# Antibody variants against a polymerase beta nucleotidyltransferase domain

The target is a polymerase beta nucleotidyltransferase domain-containing protein from the Patescibacteria group.

Target sequence: MDKKEYLSMSQSDRQKITNKIKEVLFADERIVFAYVFGSFLNSPSHRDIDVGIYLDNIARKDVFDGELEISKKISEACELPIDLIDIKILNFAPNHFLNNVFKNGAILFSKNEKLLSKIIEETSLNAVANEYFAYQSLKELVPK

Starting antibody Fv, with heavy chain (HC) and light chain (LC) each numbered sequentially: VH: QVQLQESGPGLVKPSQTLSLTCSFSGFGDSFGYYDYGWIRQPSGKGLEWLAYIEFDGDLEYNPSLKSRLTISKDTSKNQVSLKITSVTAADTAVYFCARVRKRTFTYWGQGTLVTVSS VL: DIQMTQSTSSLSASVGDRVTITCRASQRIGKLLAWYQQKPGKAVKLLIYYASLLQSGVPSRFSGSGSGTDYTLTISSLQQEDFATYFCQQARSPPTTFGQGTKLEIK

In silico complex, binder last:
């Protein structure tokens, strides 16, 4: 299947493809949880499926190769074009990115609900604190 | 539609600092989700990568210029900047900014010529 | 560092010809290779990424192939607007590097 064929499919058929992706990712013991986010959920004009994954152990230096390896695994197992699925490892993502994924994304699965809940809570708390500090900084600005 | 526009000084004297800005439009709230980079091309020569700034704030510099380069990002203004200190005639080039995905330059600006001359 | 070599600096062809441009990496790059088109006074355009995947908006007459260290860009039926310089680029590891370019001249 090429990318143009995917974009012309019904929502029901796209959901079947998403379920296949979920199965491949769930079978990978390294992956603790996964989300679909971005253009697939928020914009009808976008052509990629953005998938965020959280790994139980990964070094920052291995992120680039890890994303490519998992993209290749999905492409081969699901018979999908490798550029249809954009894998993003979430372990080092900044809070504003994580907040968007958790707030506007859709969960595929979680293997550790306590860890996921902790990360969501910490990310949400940091977002509120950052907004408060930004508000305080603006309030302290003096008219020129 | 994503648009990129470089802005720079045109002419810089040797030993000064070259400052470049790239302005991005058409991203809406998505500017912070992408990686960005700078590339240059001296007249009649090939392309040379200068720096990446990743969505998570991680930075990479071309080792050949690392001590002279600073890349930064201002998400509130949808801008990426590059500074090159202690410029010489060898820094004369067309400078491009680009959006980056998986270390590939997906969308490029038109480029801005910077000449280093007395 | 990974060096990228385009052994042909200039190539002449006629409209309608099949044109092949080659690129060699100094080590294996796992298909992490892109092709770009540069025309005077225009923004550089991404044509091909991951060795063989066509960027959105690029005409289907462009194709890429290769693996390991050897890669090619093919234009199946050359058009007048394809007069340009073509660069390959490895995306495997920093510092990311480009080939020297191949200037395609239309007879």
């Amino acid at each position: 299947m090429d990318k143009k064929e995917y974009l012309s499919m019904s929502q029901s058929d796209r959901q079947k493809i998403t379920n296949k992706i979920k199965e491949v990712l769930f079978a990978d013991e390294r992956i603790v949880f996964a989300y679909v986010f971005g253009s697939f959920l928020n914009s009808p004009s976008h052509r990629d499926i953005d998938v965020g994954i959280y790994l139980d152990n990964i070094a920052r230096k291995d992120v680039f190769d890890g994303e490519l390896e998992i993209s290749k695994k999905i492409s081969e197992a699901c018979e999908l074009p490798i550029d249809l699925i954009d894998i993003k490892i979430l372990n080092f993502a900044p809070n504003h990115f994580l907040n968007n994924v958790f707030k506007n994304g859709a969960i595929l699965f979680s293997k550790n609900e306590k860890l996921l809940s902790k990360i969501i809570e910490e990310t949400s708390l940091n977002a509120v604190a950052n907004e408060y500090f930004a508000y305080q900084s603006l309030k302290e600005l003096v008219p020129k | 539609q994503v648009q990129l526009q470089e802005s720079g000084p045109g002419l810089v004297k040797p030993s000064q600092t070259l400052s470049l800005t790239c302005s991005f439009s058409g991203f809406g709230d998505s500017f912070g989700y992408y990686d960005y980079g700078w590339i240059r091309q001296p007249s009649g020569k090939g392309l040379e990568w200068l720096a990446y700034i990743e969505f998570d704030g991680d930075l990479e510099y071309n080792p050949s210029l690392k001590s002279r380069l600073t890349i930064s990002k201002d998400t509130s203004k949808n801008q990426v900047s590059l500074k090159i200190t202690s410029v010489t005639a060898a820094d004369t080039a067309v400078y491009f900014c680009a959006r980056v995905r998986k270390r590939t330059f997906t969308y490029w600006g038109q480029g801005t010529l910077v000449t280093v001359s007395s | 560092d990974i060096q990228m070599t385009q052994s042909t600096s200039s190539l002449s062809a006629s409209v309608g010809d099949r044109v092949t441009i080659t690129c060699r990496a100094s080590q294996r790059i796992g298909k992490l290779l892109a092709w770009y088109q540069q025309k005077p006074g225009k923004a550089v355009k991404l044509l091909i990424y991951y060795a063989s995947l066509l960027q959105s908006g690029v005409p289907s007459r462009f194709s890429g192939s290769g693996s390991g260290t050897d890669y090619t860009l093919t234009i199946s039926s050359l058009q007048q607007e394809d007069f340009a310089t073509y660069f390959c680029q490895q995306a495997r590891s920093p510092p990311t590097t480009f080939g020297q370019g191949t200037k395609l001249e239309i007879k």

All structures and binding effects here are computed, and would need experiments to confirm them.

## CDR-H3 and the light-chain loops

Problem: Which way does affinity move with HC R103->T and LC S56->I together?

Solution: Sharply downward, by prediction. In the starting design, HC R103 in CDR-H3 rests against target F64, while LC S56 in CDR-L2 has no consistent partner. The variant cannot be placed reliably on the target, so its contacts are unknown. Disturbing the F64 contact is a plausible cause, but this pair cannot separate the two changes. The starting design is kept.

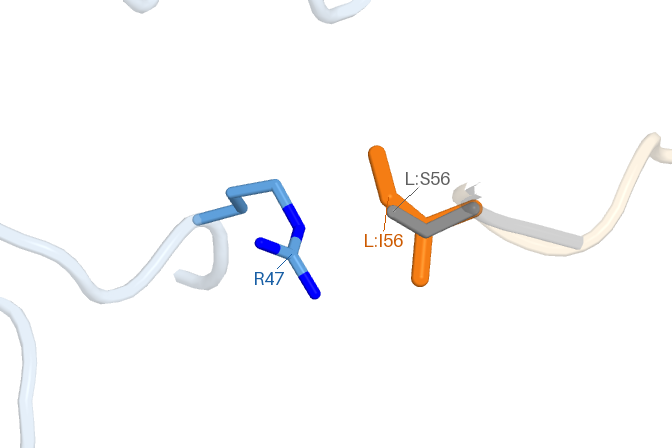
LC S56->I near target R47, with the variant laid onto the earlier design's pose, the old side chain in gray, the new one in orange and the target residue in blue. In every panel, a dashed line is a polar contact in that particular model; the text goes by what most predictions agree on, which may be fewer bonds.

Problem: What is the predicted effect of LC G30->D on complex formation?

Solution: Complex formation is predicted to be strongly favoured. The glycine in CDR-L1 makes no lasting contact, whereas the aspartate just reaches target K72. Opposite charges attract even without close packing, which may explain so large a gain from so light a touch. This variant becomes the best design so far.

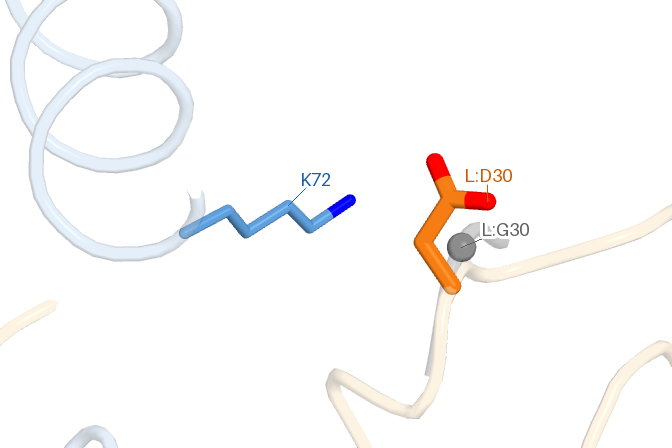
LC G30->D beside target K72.

## CDR-H1 and CDR-L3

Problem: Does HC Y33->P impair binding?

Solution: No, predicted binding stays about the same. The tyrosine in CDR-H1 lies across a largely hydrophobic patch made of target F40, L41, H96, F97 and N100. Proline keeps F97 and picks up target K88. Its rigid ring or its new contact may make up for the surface it gives up. With no clear gain, the tyrosine stays.

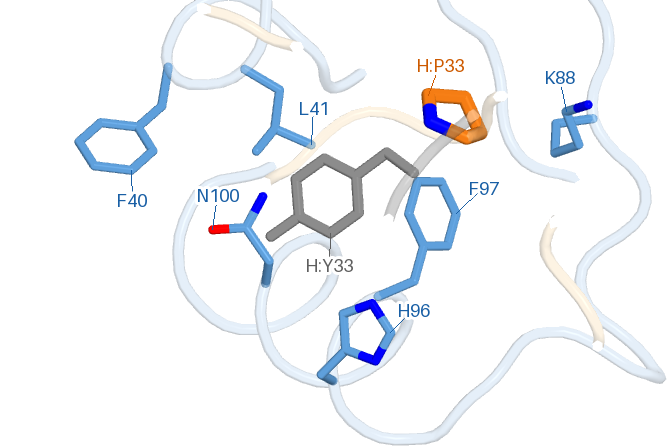
HC Y33->P among target F40, L41, K88, H96, F97 and N100.

Problem: What does LC R92->Q do to binding?

Solution: It greatly weakens predicted binding. LC R92 in CDR-L3 forms a salt bridge with target D65, and with glutamine there, no dependable model of the complex emerges. Glutamine can form hydrogen bonds but has no charge, so the result suggests that the ion pair is an important anchor. The arginine is retained.

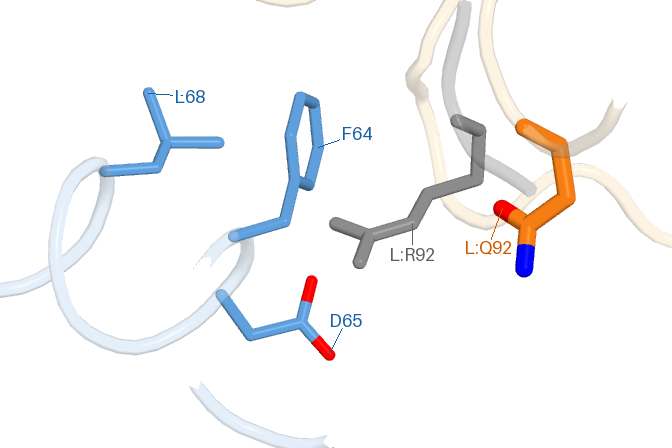
LC R92->Q with target F64, D65 and L68.

Problem: In which direction does HC Y33->I move affinity?

Solution: Computed affinity moves downward. Isoleucine still meets target F97, but loses the tyrosine's contacts with F40, L41, H96 and N100. Lost surface cannot be the whole reason, since the smaller proline is tolerated. Isoleucine may simply offer nothing in return, having neither proline's rigidity nor its contact with target K88. The change is dropped.

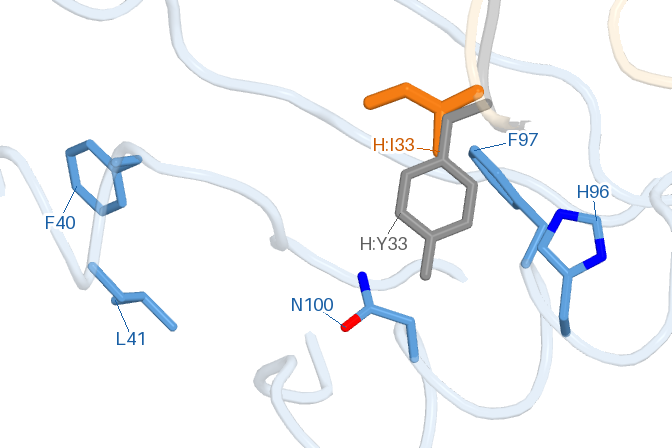
HC Y33->I facing target F40, L41, H96, F97 and N100.

Problem: How is complex formation expected to respond to HC Y33->F with HC Y34->R?

Solution: It is predicted to be strongly disfavoured. HC F33 keeps target F97 and N100, trades F40, L41 and H96 for F37 and G38, and makes a backbone hydrogen bond to target K88. HC Y34 only grazes target L41, whereas the arginine forms salt bridges with target D48, D50 and D86, close to the like charge of K88.

The antibody also shifts on the target. HC R99 gains a salt bridge with target D48, but HC F55 loses target A93 and P94, and HC D58 loses target R60. The displacement and repulsion may outweigh the new salt bridges, though neither change can be blamed alone. Neither is carried forward.

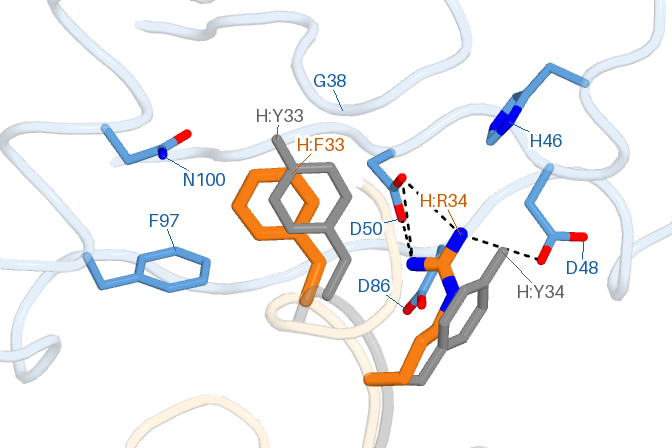
HC Y33->F and HC Y34->R with target G38, D48, D50, D86, F97 and N100, the old binder laid onto the new pose.

## CDR-L2 and CDR-H3

Problem: Does LC Y50->L impair binding?

Solution: Yes, modelled binding is impaired. The tyrosine in CDR-L2 sits against target I82, which leucine only brushes. A broad aromatic ring probably covers this hydrophobic side chain better than a shorter, branched one can. Across the interface, HC Y33 also loses target H96 and HC F55 loses target P94. LC Y50 stays.

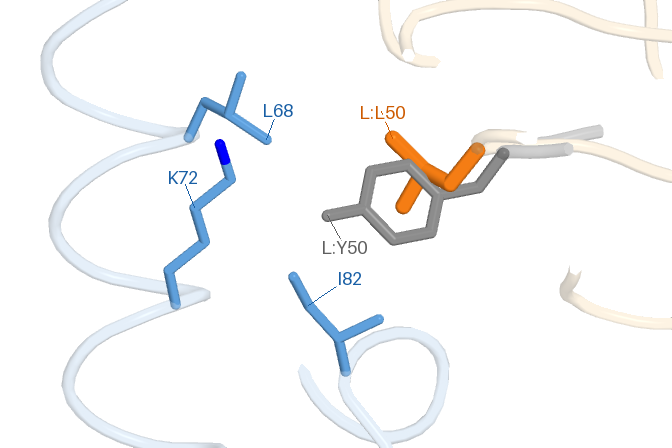
LC Y50->L with target L68, K72 and I82.

Problem: What does HC R103->G do to binding?

Solution: It is predicted to weaken binding severely. Glycine removes the side chain that lies against target F64, and the variant has no trustworthy placement on the target. This single change shows that losing HC R103 is enough for a large predicted drop, without LC S56->I. Arginine's long stem and flat charged tip suit an aromatic partner, and glycine may also loosen the loop. The arginine is kept.

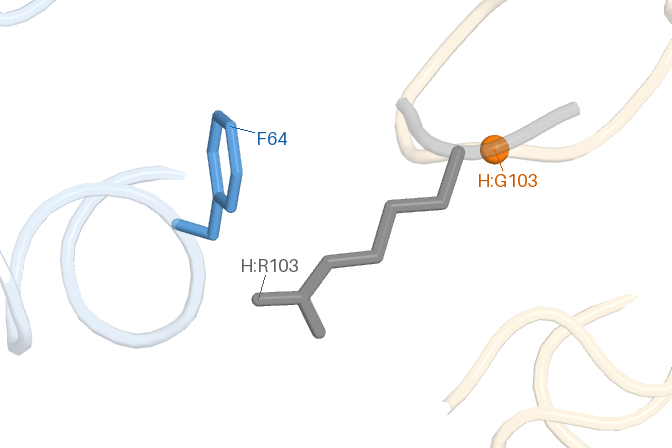
HC R103->G beside target F64.

Problem: Which way does affinity move with HC R99->M?

Solution: Upward, according to the prediction. At this position near the base of CDR-H3, neither arginine nor methionine holds a stable contact with the target, so the contacts do not explain the gain. One possibility is that a neutral side chain helps settle a loop crowded with positive charge. HC M99 joins LC D30 in the best design so far.

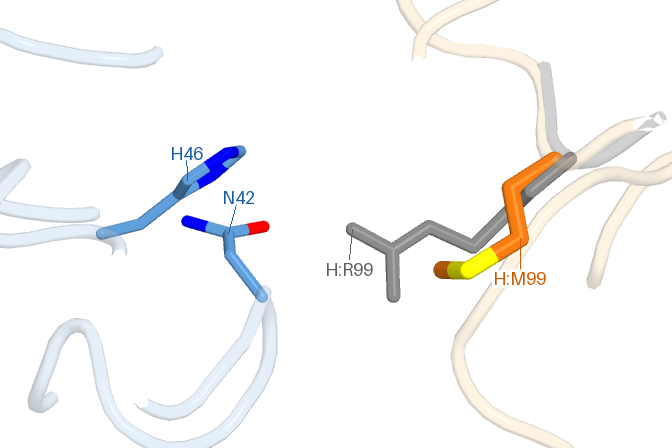
HC R99->M with target N42 and H46.

Problem: What is the predicted effect of HC K102->R on complex formation?

Solution: Complex formation is predicted to be disfavoured. The lysine in CDR-H3 forms salt bridges with target E67 and D86 and a hydrogen bond to the backbone of target I87. Arginine keeps D86 and adds a hydrogen bond to target S71, but gives up E67 and I87. The charge is unchanged, so the site appears to prefer lysine's compact tip for its fit. The lysine remains.

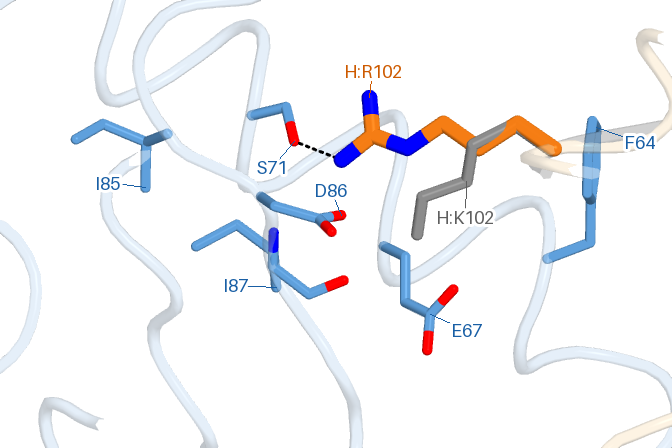
HC K102->R among target E67, S71, D86 and I87.

## The target's F97 patch, CDR-H2 and CDR-L2

Problem: Does HC Y33->T impair binding?

Solution: Yes, binding is predicted to suffer. In the best design so far, the tyrosine touches target L41, H96, F97 and N100, and forms a hydrogen bond to N100. Threonine retains only F97. It too has a hydroxyl, but is probably too short to use it in the same way, and like isoleucine it gains no new partner. The change is set aside.

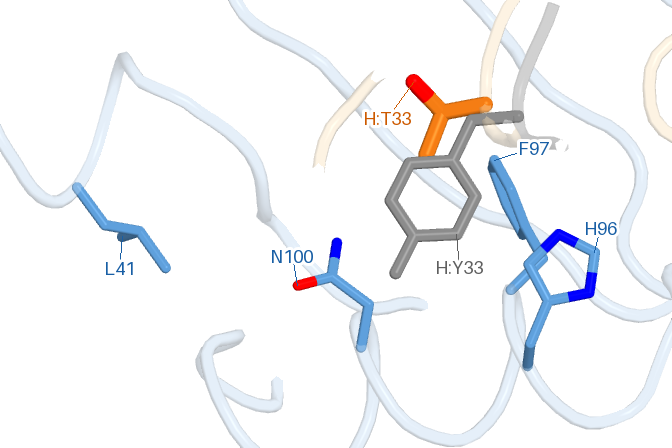
HC Y33->T facing target L41, H96, F97 and N100.

Problem: What does HC F55->Y do to binding?

Solution: Nothing notable; predicted binding holds steady. The phenylalanine in CDR-H2 nestles against target K88, A93, P94 and F97. Tyrosine keeps all but K88, and elsewhere LC D30 gains a salt bridge with target K72. The shared ring seems to do the work on this mostly nonpolar surface, with no net benefit from the hydroxyl. HC F55 is retained.

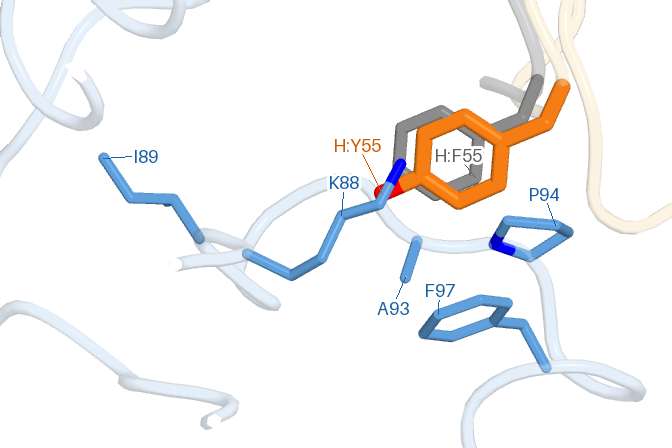
HC F55->Y with target K88, A93, P94 and F97.

Problem: In which direction does LC Q55->L move affinity?

Solution: Modelled affinity moves downward. Neither residue at this CDR-L2 position engages the target consistently, so the contacts offer no explanation. The polar glutamine may support the loop's shape in a way leucine cannot. The glutamine stays.

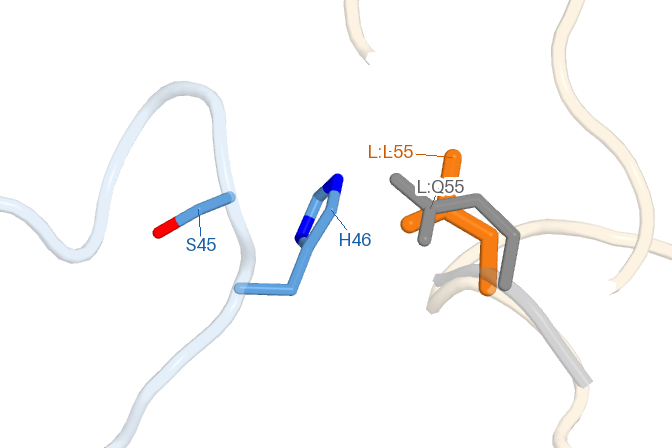
LC Q55->L with target S45 and H46.

Problem: How is complex formation expected to respond to HC Y33->V?

Solution: It is predicted to be disfavoured. Valine keeps target F97 and touches F40, but loses L41, H96 and N100, including the hydrogen bond. Valine, isoleucine and threonine all branch next to the backbone and all fare worse, while proline holds level. This suggests that shape and loop conformation matter here alongside size. The tyrosine is kept.

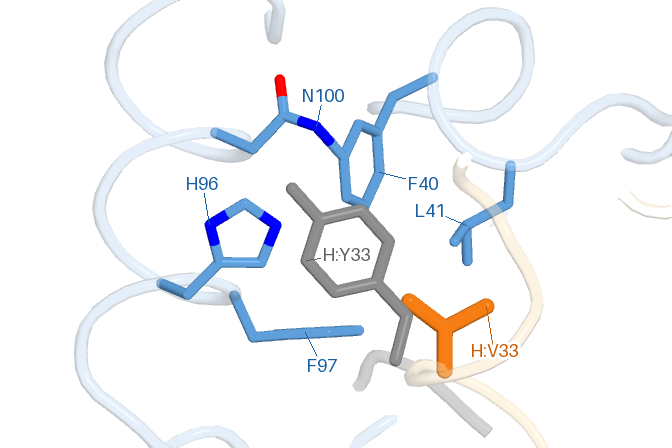
HC Y33->V among target F40, L41, H96, F97 and N100.

Problem: Do HC D58->N and LC L53->K together impair binding?

Solution: No, they are predicted to improve it. In CDR-H2, the asparagine rests against target R60, as the aspartate does. In CDR-L2, lysine takes over leucine's contact with target D83. A positive side chain plausibly suits that acidic neighbour better, although no salt bridge is modelled between them. LC D30 does gain a salt bridge with target K72, but the same bridge appears with HC F55->Y without a net gain. Neither change is tested alone, so the credit stays with the pair, and both are carried forward.

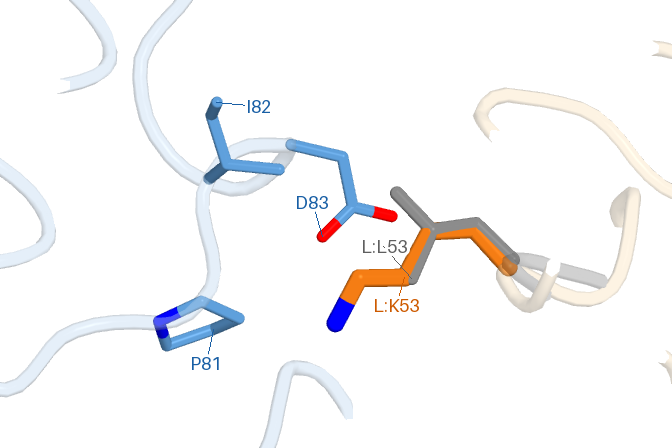
LC L53->K beside target P81, I82 and D83.

## The whole interface

The best design overall carries HC D58->N, HC R99->M, LC G30->D and LC L53->K. It is predicted to bind far better than the starting design, and its interface is modelled with confidence.

Final sequence: VH: QVQLQESGPGLVKPSQTLSLTCSFSGFGDSFGYYDYGWIRQPSGKGLEWLAYIEFDGNLEYNPSLKSRLTISKDTSKNQVSLKITSVTAADTAVYFCAMVRKRTFTYWGQGTLVTVSS VL: DIQMTQSTSSLSASVGDRVTITCRASQRIDKLLAWYQQKPGKAVKLLIYYASKLQSGVPSRFSGSGSGTDYTLTISSLQQEDFATYFCQQARSPPTTFGQGTKLEIK

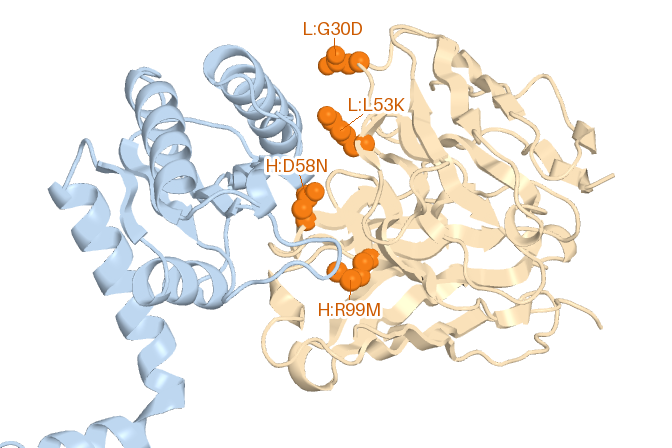
The final complex, with the target in pale blue, the binder in pale orange and the side chains that differ from the start as orange spheres.

The predictions favour positive side chains placed precisely against the target's acidic residues: arginine at LC 92 for target D65, and lysine at HC 102 for target E67 and D86. HC R101 likewise pairs with target D48 and D86, though no variant tests it. Target basic residues meet acids in turn, with aspartate favoured at LC 30 for target K72, and the untested HC E54 and D56 pairing with target R60.

On the hydrophobic surfaces, the predictions favour arginine at HC 103 against target F64, tyrosine at LC 50 against target I82, and phenylalanine or tyrosine at HC 55 against target A93, P94 and F97. HC 33 takes tyrosine or proline. Away from direct contact, methionine is preferred at HC 99 and glutamine at LC 55, while HC N58 and LC K53 are supported as a pair.

For predicted binding, the things most worth avoiding are neutralising LC R92, removing the HC R103 side chain, and combining HC F33 with HC R34, which adds salt bridges but displaces the antibody. Smaller predicted losses come from beta-branched residues at HC 33, leucine at LC 50 or LC 55, and arginine at HC 102, where matching the charge is not enough.